Target, a MerR family transcriptional regulator from Actinomycetes (possibly one domain of it): MPREIPPQTYVCLRGTVADYSAEGELWQRFMPALQEQGIVPTGPGGCIEHDGEFRESDVDESVFLPVAPGTTAREPLTVHEFPSRRAVVATVTGPYAESIPRAHEAIAEFLTEHGLSAARVDDDVATHHFNVYLDDPGVTNEADLETAVHLPVR
Starting design, a 90-residue minibinder and the first incumbent: GDEDDKYVLDGLFILKDGRVVKATVKGKTKFEIEFDKDDLKNLEAALVLIYPKDDPENFTFLVLRKFDKDLENNILIIKVKEPLEPSKYR

Predicted structure:
Amino acid sequence: MPREIPPQTYVCLRGTVADYSAEGELWQRFMPALQEQGIVPTGPGGCIEHDGEFRESDVDESVFLPVAPGTTAREPLTVHEFPSRRAVVATVTGPYAESIPRAHEAIAEFLTEHGLSAARVDDDVATHHFNVYLDDPGVTNEADLETAVHLPVR
Amino acid sequence: GDEDDKYVLDGLFILKDGRVVKATVKGKTKFEIEFDKDDLKNLEAALVLIYPKDDPENFTFLVLRKFDKDLENNILIIKVKEPLEPSKYR
Repeated sequence: MPREIPPQTYVCLRGTVADYSAEGELWQRFMPALQEQGIVPTGPGGCIEHDGEFRESDVDESVFLPVAPGTTAREPLTVHEFPSRRAVVATVTGPYAESIPRAHEAIAEFLTEHGLSAARVDDDVATHHFNVYLDDPGVTNEADLETAVHLPVR
Repeated sequence: GDEDDKYVLDGLFILKDGRVVKATVKGKTKFEIEFDKDDLKNLEAALVLIYPKDDPENFTFLVLRKFDKDLENNILIIKVKEPLEPSKYR
């Protein structure tokens, strides 16, 4: 389960949403901005969760798409150039509300079993955990959605 | 008819050689996009907005890496779930 994640470049839109199920509000702002700026993705997108612990409200997150290294963007978008990272990754299948908690449980068990620690530093976005959505819910049945949950580790 | 052409799909299609093809088509839940010969087999990714003809701000989006291709006719087929709602991953 631990992986060496190669360097990645993400174009991102960061914001606070009411709860985890409100992520779509960021996507609705993000996608027109990408098209307006002519930014071309190179792979599947996702969401970085910036809070250090689970929150019931006022969730701080960034939606993102991978782009070629050296890509630039204008407000409201930002670009992060991430170095190679080590992460524990759990790939789960099913509706997000059911499958993503299972991924976190599996990751937590794996950390305990192998004596690993999260890399998290509050002001270093590269260390925050993130989801990669491998299937698009507009064309994939909910039961078949694959999600790769990543937790950077030391 | 009107029901068959309820939505507009605006697509940005990325080919393996780095070229970007733009296309706009109309449909309801099935959208067919014609490509030049041999371009469809080189299709790598797509960024798509779909919206009602009379309400383009009420759009859904797709980020696609897997495709339903009719290579004999050089047509990409995109089928979306009903009802068409604003996209969200989570």

Every structure here, and every change in binding, comes from a computational model scoring predicted interfaces; nothing was measured.

## Mutant 1: V20I/F59L/F61L

The V20I/F59L/F61L change seemed to hurt, and by a large predicted margin, so the incumbent stayed. V20, on strand 2, sat near the target's V40 without much contact. F59, in a loop, lay against the target's Q28 and P32, while F61, on strand 5, covered the target's W27 and M31. The model found no reliable placement for the mutant, so its new contacts are unknown. Two of the substitutions replaced flat aromatic rings with smaller aliphatic chains, which may have left the target's W27 and M31 poorly covered. The three changes were made together, so none can be blamed alone.

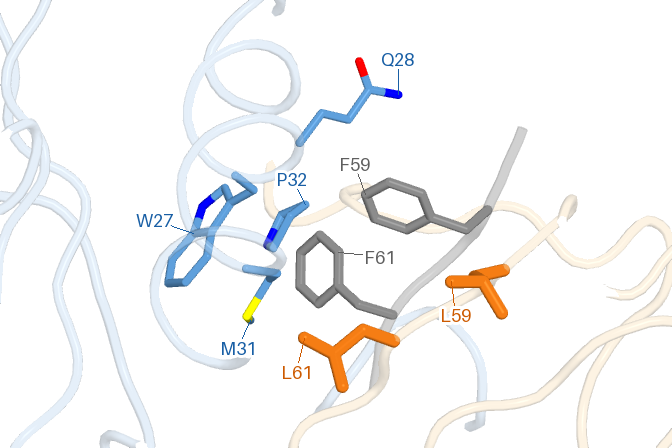
F59L and F61L beside the target's W27, Q28, M31 and P32, with the old side chains in gray, the new ones in orange and the target in blue. Dashes in these pictures mark polar contacts in a single prediction; a bond that most other predictions lack is treated as absent in the text.

## Mutant 2: K66T/Y89M/R90M

If I had to sum up K66T/Y89M/R90M in a word, it'd be worse: far worse, by prediction, and the incumbent stayed. All three positions are in loops. K66 had formed a salt bridge with the target's D135, and R90 another with the target's E49. Y89 had nestled among the target's W27, Y96, Y133, D136 and P137, with hydrogen bonds to Y96 and D136. The mutant had no trustworthy pose. A likely reason is charge: threonine and methionine are neutral, so neither salt bridge could survive. The loss of the tyrosine may have added to the damage.

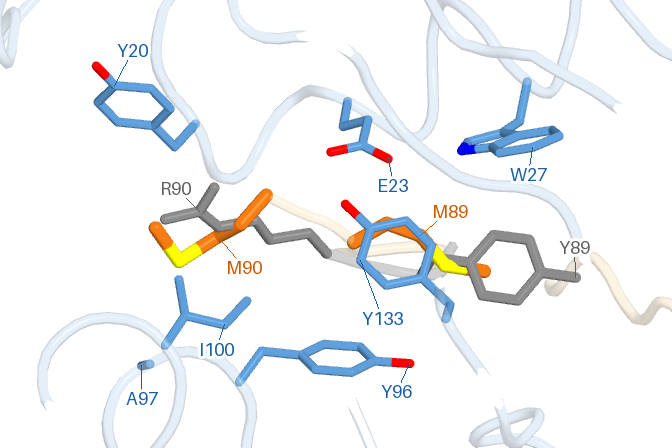
Y89M and R90M near the target's Y20, E23, W27, Y96, A97, I100 and Y133.

## Mutant 3: K79F

If K79F is made, the binder is predicted to bind the target worse. The incumbent was kept. K79, on strand 7, had only grazed the target's G138 and V139, and F79 still brushed V139. The clearer differences were elsewhere: binder residue I14 exchanged the target's V40 for T42, F59 left Q28, and R65 left G43. The substitution also removed a positive charge, which may have mattered, but the contacts don't show why so peripheral a position should count.

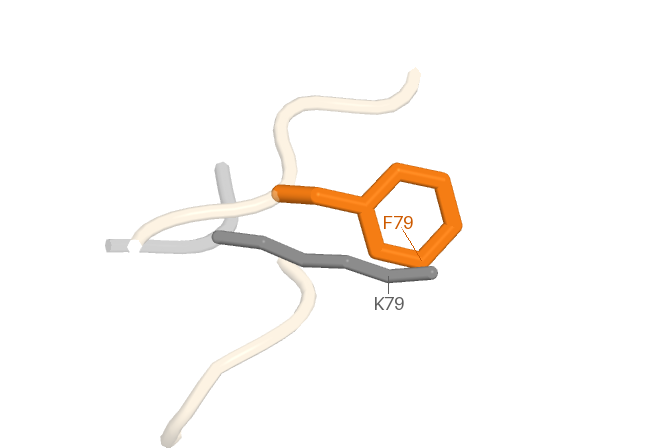
K79F, with no target residue close enough to be drawn.

## Mutant 4: L49H/P86I/Y89D

The binder was altered by L49H/P86I/Y89D. Its predicted grip on the target was thereby loosened, and the incumbent stayed. On strand 4, L49 had rested against the target's Q35, and H49 hydrogen-bonded to that same residue. In the loops, P86 lost its slight touch on the target's Q28, and D89 kept only faint contact with the target's S21 and Y96, far less than Y89 had made. The whole pose shifted, with F61 leaving the target's W27 for Q35. The loss of tyrosine's large aromatic surface probably contributed, though the three substitutions can't be separated.

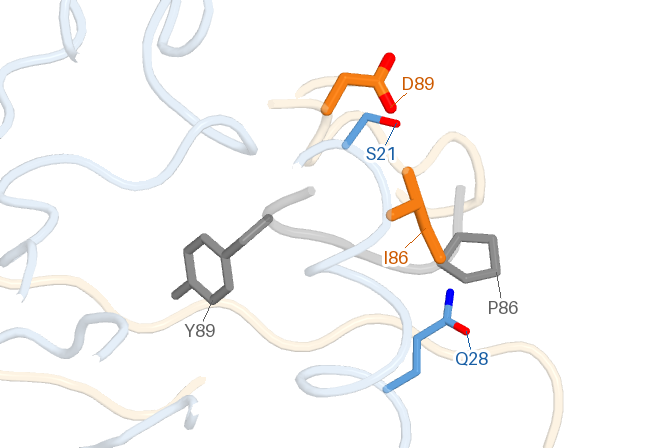
P86I and Y89D near the target's S21 and Q28, with the old binder laid onto the new pose.

## Mutant 5: L64Y/K81L/P86F

The L64Y/K81L/P86F change seemed to hurt, with a large predicted loss, and the incumbent remained. L64, on strand 5, had packed against the target's V139. K81, in a loop, had hydrogen-bonded through its side chain to the backbone of the target's P137, and backbone to backbone with G138. P86 had made only slight contact with the target's Q28. No dependable pose emerged. Leucine can't form hydrogen bonds through its side chain, so the K81 link to P137 would have gone, one plausible cause among three simultaneous changes.

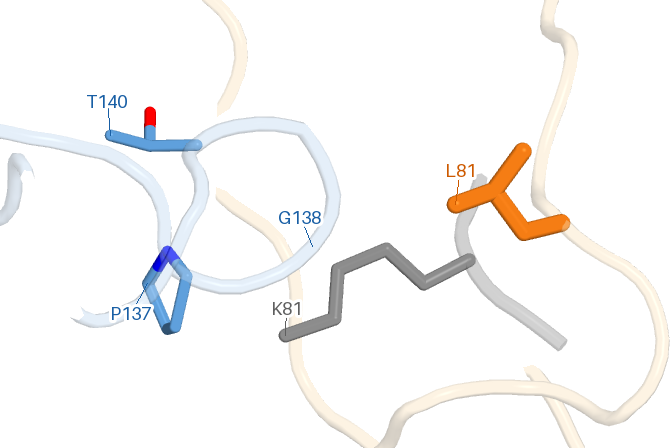
K81L near the target's P137, G138 and T140.

## Mutant 6: K79P

If I had to sum up K79P in a word, it'd be worse, as the model predicts it, and the incumbent stayed. This revisited strand 7, where K79 had skimmed the target's G138 and V139. P79 held no lasting contact. More telling, the neighboring K81 lost its hydrogen bonds to the target's P137 and G138 and its packing on G138, while R90 gained contact with the target's Y133. Proline is rigid and lacks a backbone N–H, so it may have disturbed the strand and, through it, K81.

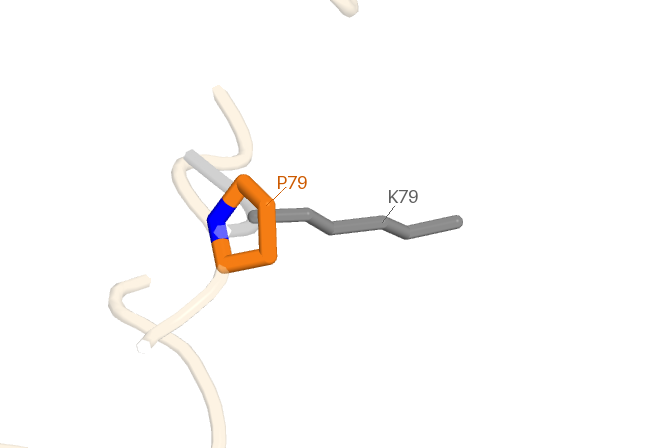
K79P, with no target residue close enough to be drawn.

## Mutant 7: R90V

If R90V is made, the binder is predicted to bind the target far worse. The incumbent was kept. R90 had lain against the target's Y20, E23, Y96 and I100 and formed a salt bridge with E49. With valine there, the model couldn't settle on a convincing arrangement. This was a single substitution, so the predicted loss belongs to position 90. Valine is short and uncharged, and probably couldn't replace either the reach or the charge of arginine.

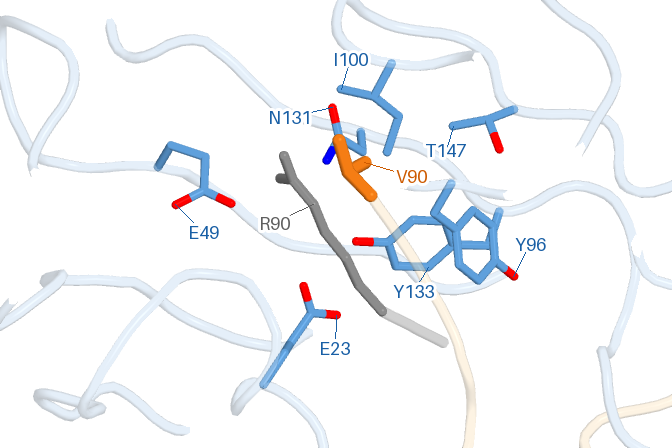
R90V near the target's E23, E49, Y96, I100, N131, Y133 and T147, laid onto the earlier design's pose.

## Mutant 8: L62Q/R65G/K81Y

The binder was altered by L62Q/R65G/K81Y. Its predicted grip on the target was thereby loosened, severely, and the incumbent stayed. L62, on strand 5, had packed against the target's D136, G138 and V139. R65 had covered the target's G43 and P44, and K81 had bonded to P137 and G138. The mutant's placement was too uncertain to read. Polar glutamine in place of greasy leucine may have weakened the packing near V139, but glycine also stripped position 65 of its side chain, and the effects can't be divided.

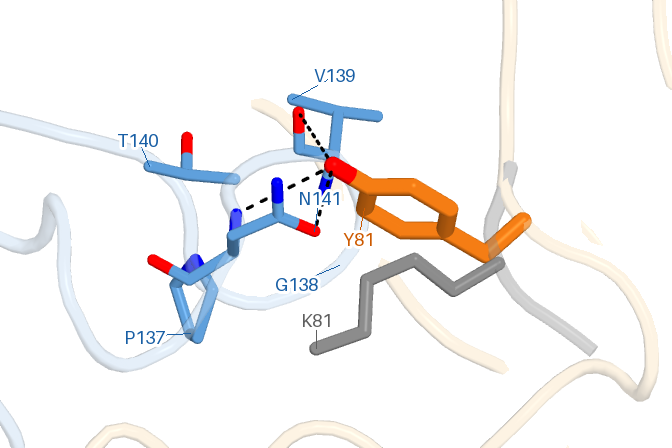
K81Y near the target's P137, G138, V139, T140 and N141.

## Mutant 9: E44D/L49F/R65N

The E44D/L49F/R65N change seemed to help, according to the model, and this mutant became the incumbent. On strand 4, position 44 made no steady contact before or after. F49 kept L49's packing on the target's Q35 and added M31. N65 covered the target's G43 and P44, just as R65 had. Elsewhere, K81 gained a side-chain hydrogen bond to the backbone of the target's T140. The broader aromatic surface of phenylalanine probably suited M31, but the three substitutions arrived together and the gain can't be assigned to one.

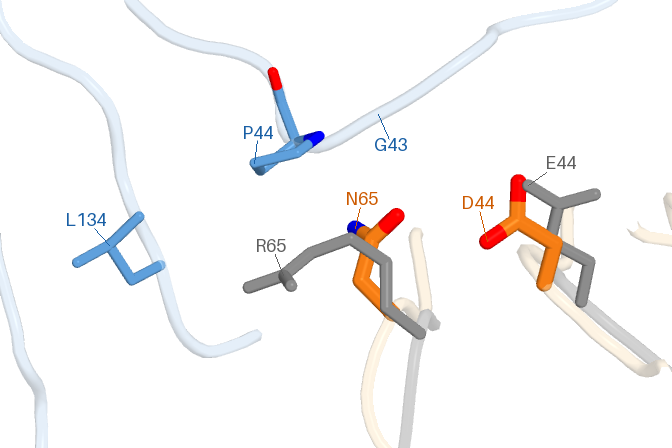
E44D and R65N near the target's G43, P44 and L134.

## Mutant 10: A45N

If I had to sum up A45N in a word, it'd be better, at least as predicted, and the mutant took over as the incumbent. A45, on strand 4, had made no steady contact with the target. N45 came lightly up against the target's P41, T42 and G43, and the neighboring L47 gained packing on the target's L34. As a lone substitution, it earns the predicted gain itself. Asparagine is larger than alanine and polar, which may suit this exposed loop of the target.

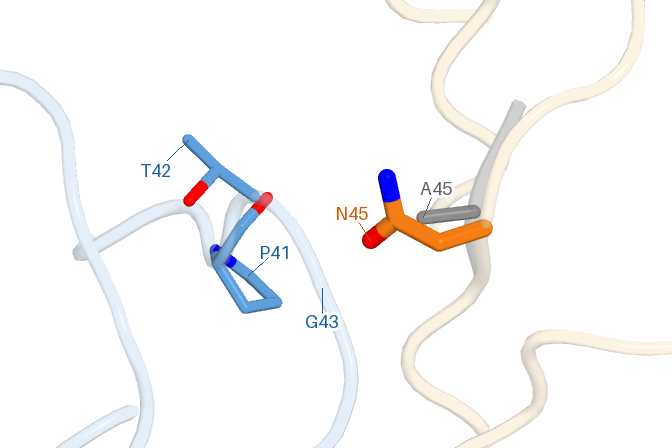
A45N near the target's P41, T42 and G43.

## Mutant 11: R90K

If R90K is made, the binder is predicted to bind the target about equally well. With no gain, the incumbent was kept. R90 had packed on the target's Y20, Y96 and I100 and bridged to E49. K90 packed on the target's Y133 instead, and the salt bridge was gone. L47 also lost L34, and Y89 lost its packing on D136. On contacts alone, a loss might have been expected. Lysine keeps the positive charge, which may be why it was tolerated where valine was not.

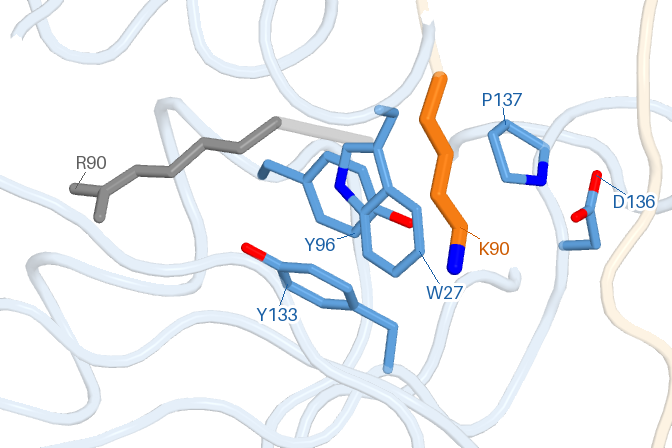
R90K near the target's W27, Y96, Y133, D136 and P137, with the old binder laid onto the new pose.

## Mutant 12: V20I/F59V/V80A

The binder was altered by V20I/F59V/V80A. Its predicted grip on the target was thereby tightened, and the mutant became the incumbent. I20 now packed on the target's V40, which V20 hadn't steadily reached. V59 gave up F59's contact with the target's P32, and A80, in a loop, stayed near G138 and V139 as V80 had. Elsewhere, N45 gained a side-chain hydrogen bond to the backbone of P41, and K81 packed on G138 and V139, while L47 lost L34 and F49 lost M31. Isoleucine's extra bulk may have helped it reach V40, but the share of each substitution is unknown.

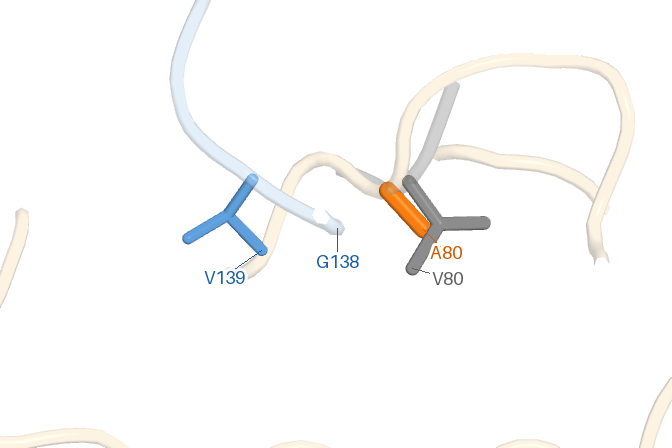
V80A near the target's G138 and V139.

## Mutant 13: F61I

The F61I change seemed to hurt, with a large predicted loss, and the incumbent stayed. F61 had been packing on the target's M31 from strand 5. The model gave no pose worth trusting for the mutant. Isoleucine is greasy too, so greasiness alone evidently wasn't enough in the model; the lost aromatic ring is the likelier cause. That also fits the earlier mutant carrying F61L, and here no other substitution clouds the result.

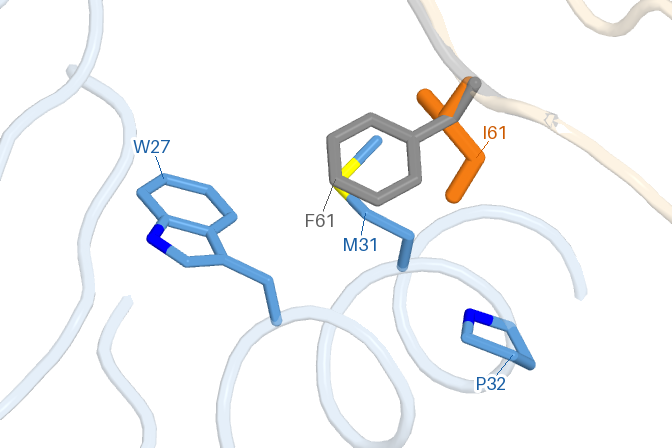
F61I near the target's W27, M31 and P32, laid onto the earlier design's pose.

## Mutant 14: L62S/V63H/N65W

If I had to sum up L62S/V63H/N65W in a word, it'd be worse: much worse, in the model's prediction, so the incumbent held. L62 had packed on the target's D136, G138 and V139. V63, beside it on strand 5, had packed on the target's L65 and hydrogen-bonded through its backbone to D136. N65 had covered G43 and P44. No believable pose came back. Serine is small and polar, a poor substitute for leucine's greasy surface, though any of the three changes could have done the harm.

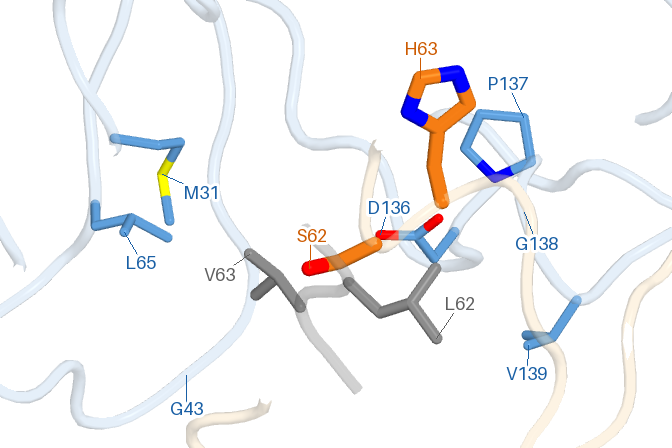
L62S and V63H near the target's M31, G43, L65, D136, P137, G138 and V139, laid onto the earlier design's pose.

## Mutant 15: L47F/P86Y/R90F

If L47F/P86Y/R90F is made, the binder is predicted to bind the target far worse. The incumbent stayed. Not every contact suffered: F47 kept the target's P41 and added M31, and Y86 packed on G138. F90 lay against the target's S21, Y96 and A97, but the salt bridge to E49 disappeared. N45 moved its hydrogen bond from the backbone of P41 to that of T42, and N65 lost G43. Losing the charge at position 90 is a plausible cause, not an isolated one.

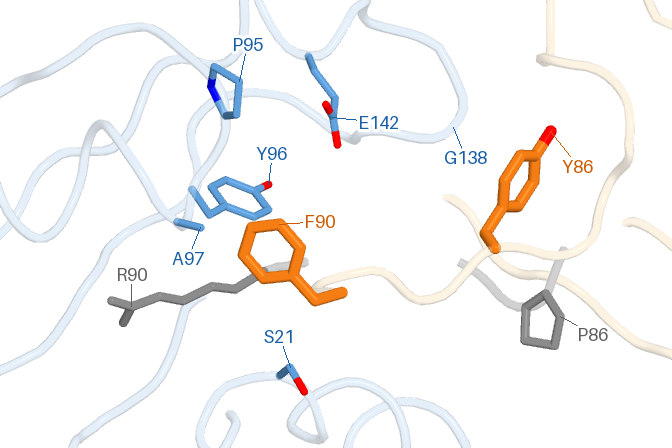
P86Y and R90F near the target's S21, P95, Y96, A97, G138 and E142, with the old binder laid onto the new pose.

## Mutant 16: V63N

The binder was altered by V63N. Its predicted grip on the target was thereby loosened, by a large margin, and the incumbent was kept. V63 had packed on the target's L65, with its backbone hydrogen-bonded to D136. The mutant's pose was too doubtful to say what replaced those contacts. Asparagine is polar and probably a poor partner for greasy L65. Since nothing else changed, the predicted loss can be pinned on this position.

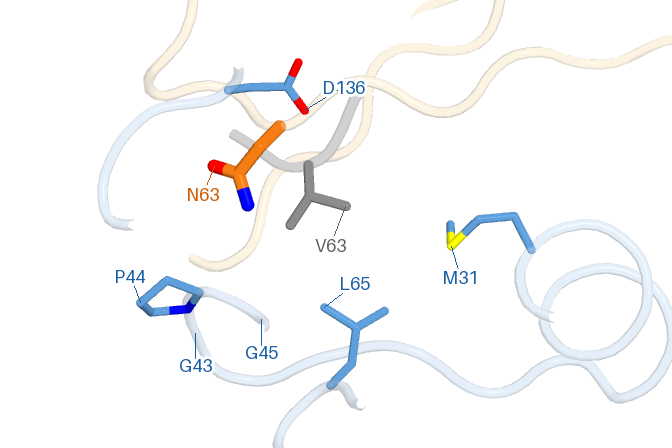
V63N near the target's M31, G43, P44, G45, L65 and D136, laid onto the earlier design's pose.

## Mutant 17: L62I/V63Y/R90W

The L62I/V63Y/R90W change seemed to hurt, by prediction, and the incumbent stayed. I62 kept all of L62's contacts. Y63 kept the backbone hydrogen bond to the target's D136, left L65, and gained P41, G43 and P44. W90 packed on the target's Y20, Y96, A97 and I100 but lost the salt bridge to E49. I20 also lost V40, and N45 lost both its bond to P41 and its packing on T42. Tryptophan's missing charge may have outweighed its added surface, though the substitutions can't be untangled.

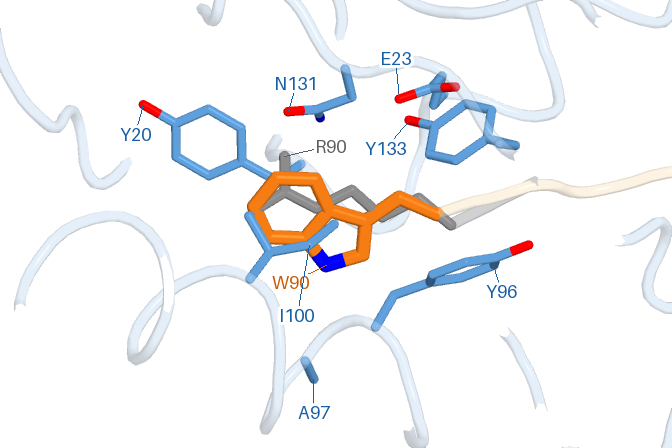
R90W near the target's Y20, E23, Y96, A97, I100, N131 and Y133.

## The final design and what this target wants

The best design was the mutant carrying V20I/F59V/V80A on top of E44D/L49F/R65N and A45N, predicted to bind far better than the starting design.

Final design: GDEDDKYVLDGLFILKDGRIVKATVKGKTKFEIEFDKDDLKNLDNALVFIYPKDDPENVTFLVLNKFDKDLENNILIIKAKEPLEPSKYR

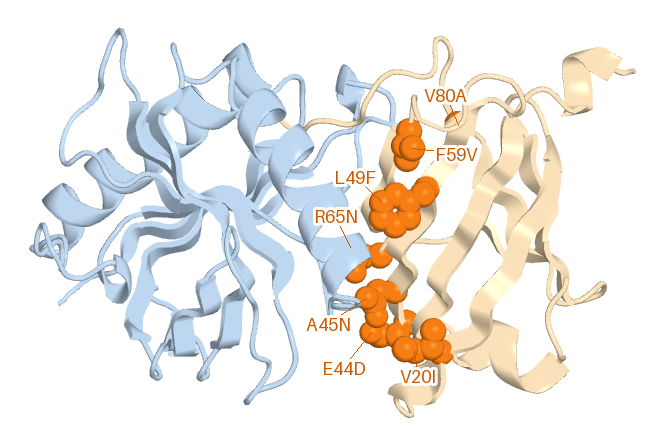
The whole final complex, with the target in pale blue, the binder in pale orange, and the side chains that differ from the start as orange spheres.

The predictions favor a positive charge at position 90, near the target's E49. Lysine matched arginine, valine alone was far worse, and the methionine, phenylalanine and tryptophan versions all lost, though in company. They also favor keeping K66, which pairs with D135 and E146, and K81, which grips the loop around G138, though both were only changed alongside other residues. K79 is best left alone: phenylalanine and proline each did worse there.

F61 should stay aromatic to cover M31, since isoleucine alone was heavily penalized. Y89 looks similar, filling the space between W27, Y96, Y133 and P137, but its replacements were never tested alone. V63 should stay greasy against L65; asparagine alone failed badly. Leucine at 62 and 64 suits V139, and polar replacements at 62 appeared only in losing mutants.

Near the target's P41 to P44, asparagine at 45 is favored on its own evidence. Asparagine at 65, phenylalanine at 49 and isoleucine at 20 came with gains, but in groups, so their individual worth remains open. The main things to avoid are removing the charge at 90, trading F61 for an aliphatic residue, and putting polar side chains where strand 5 meets greasy target surface.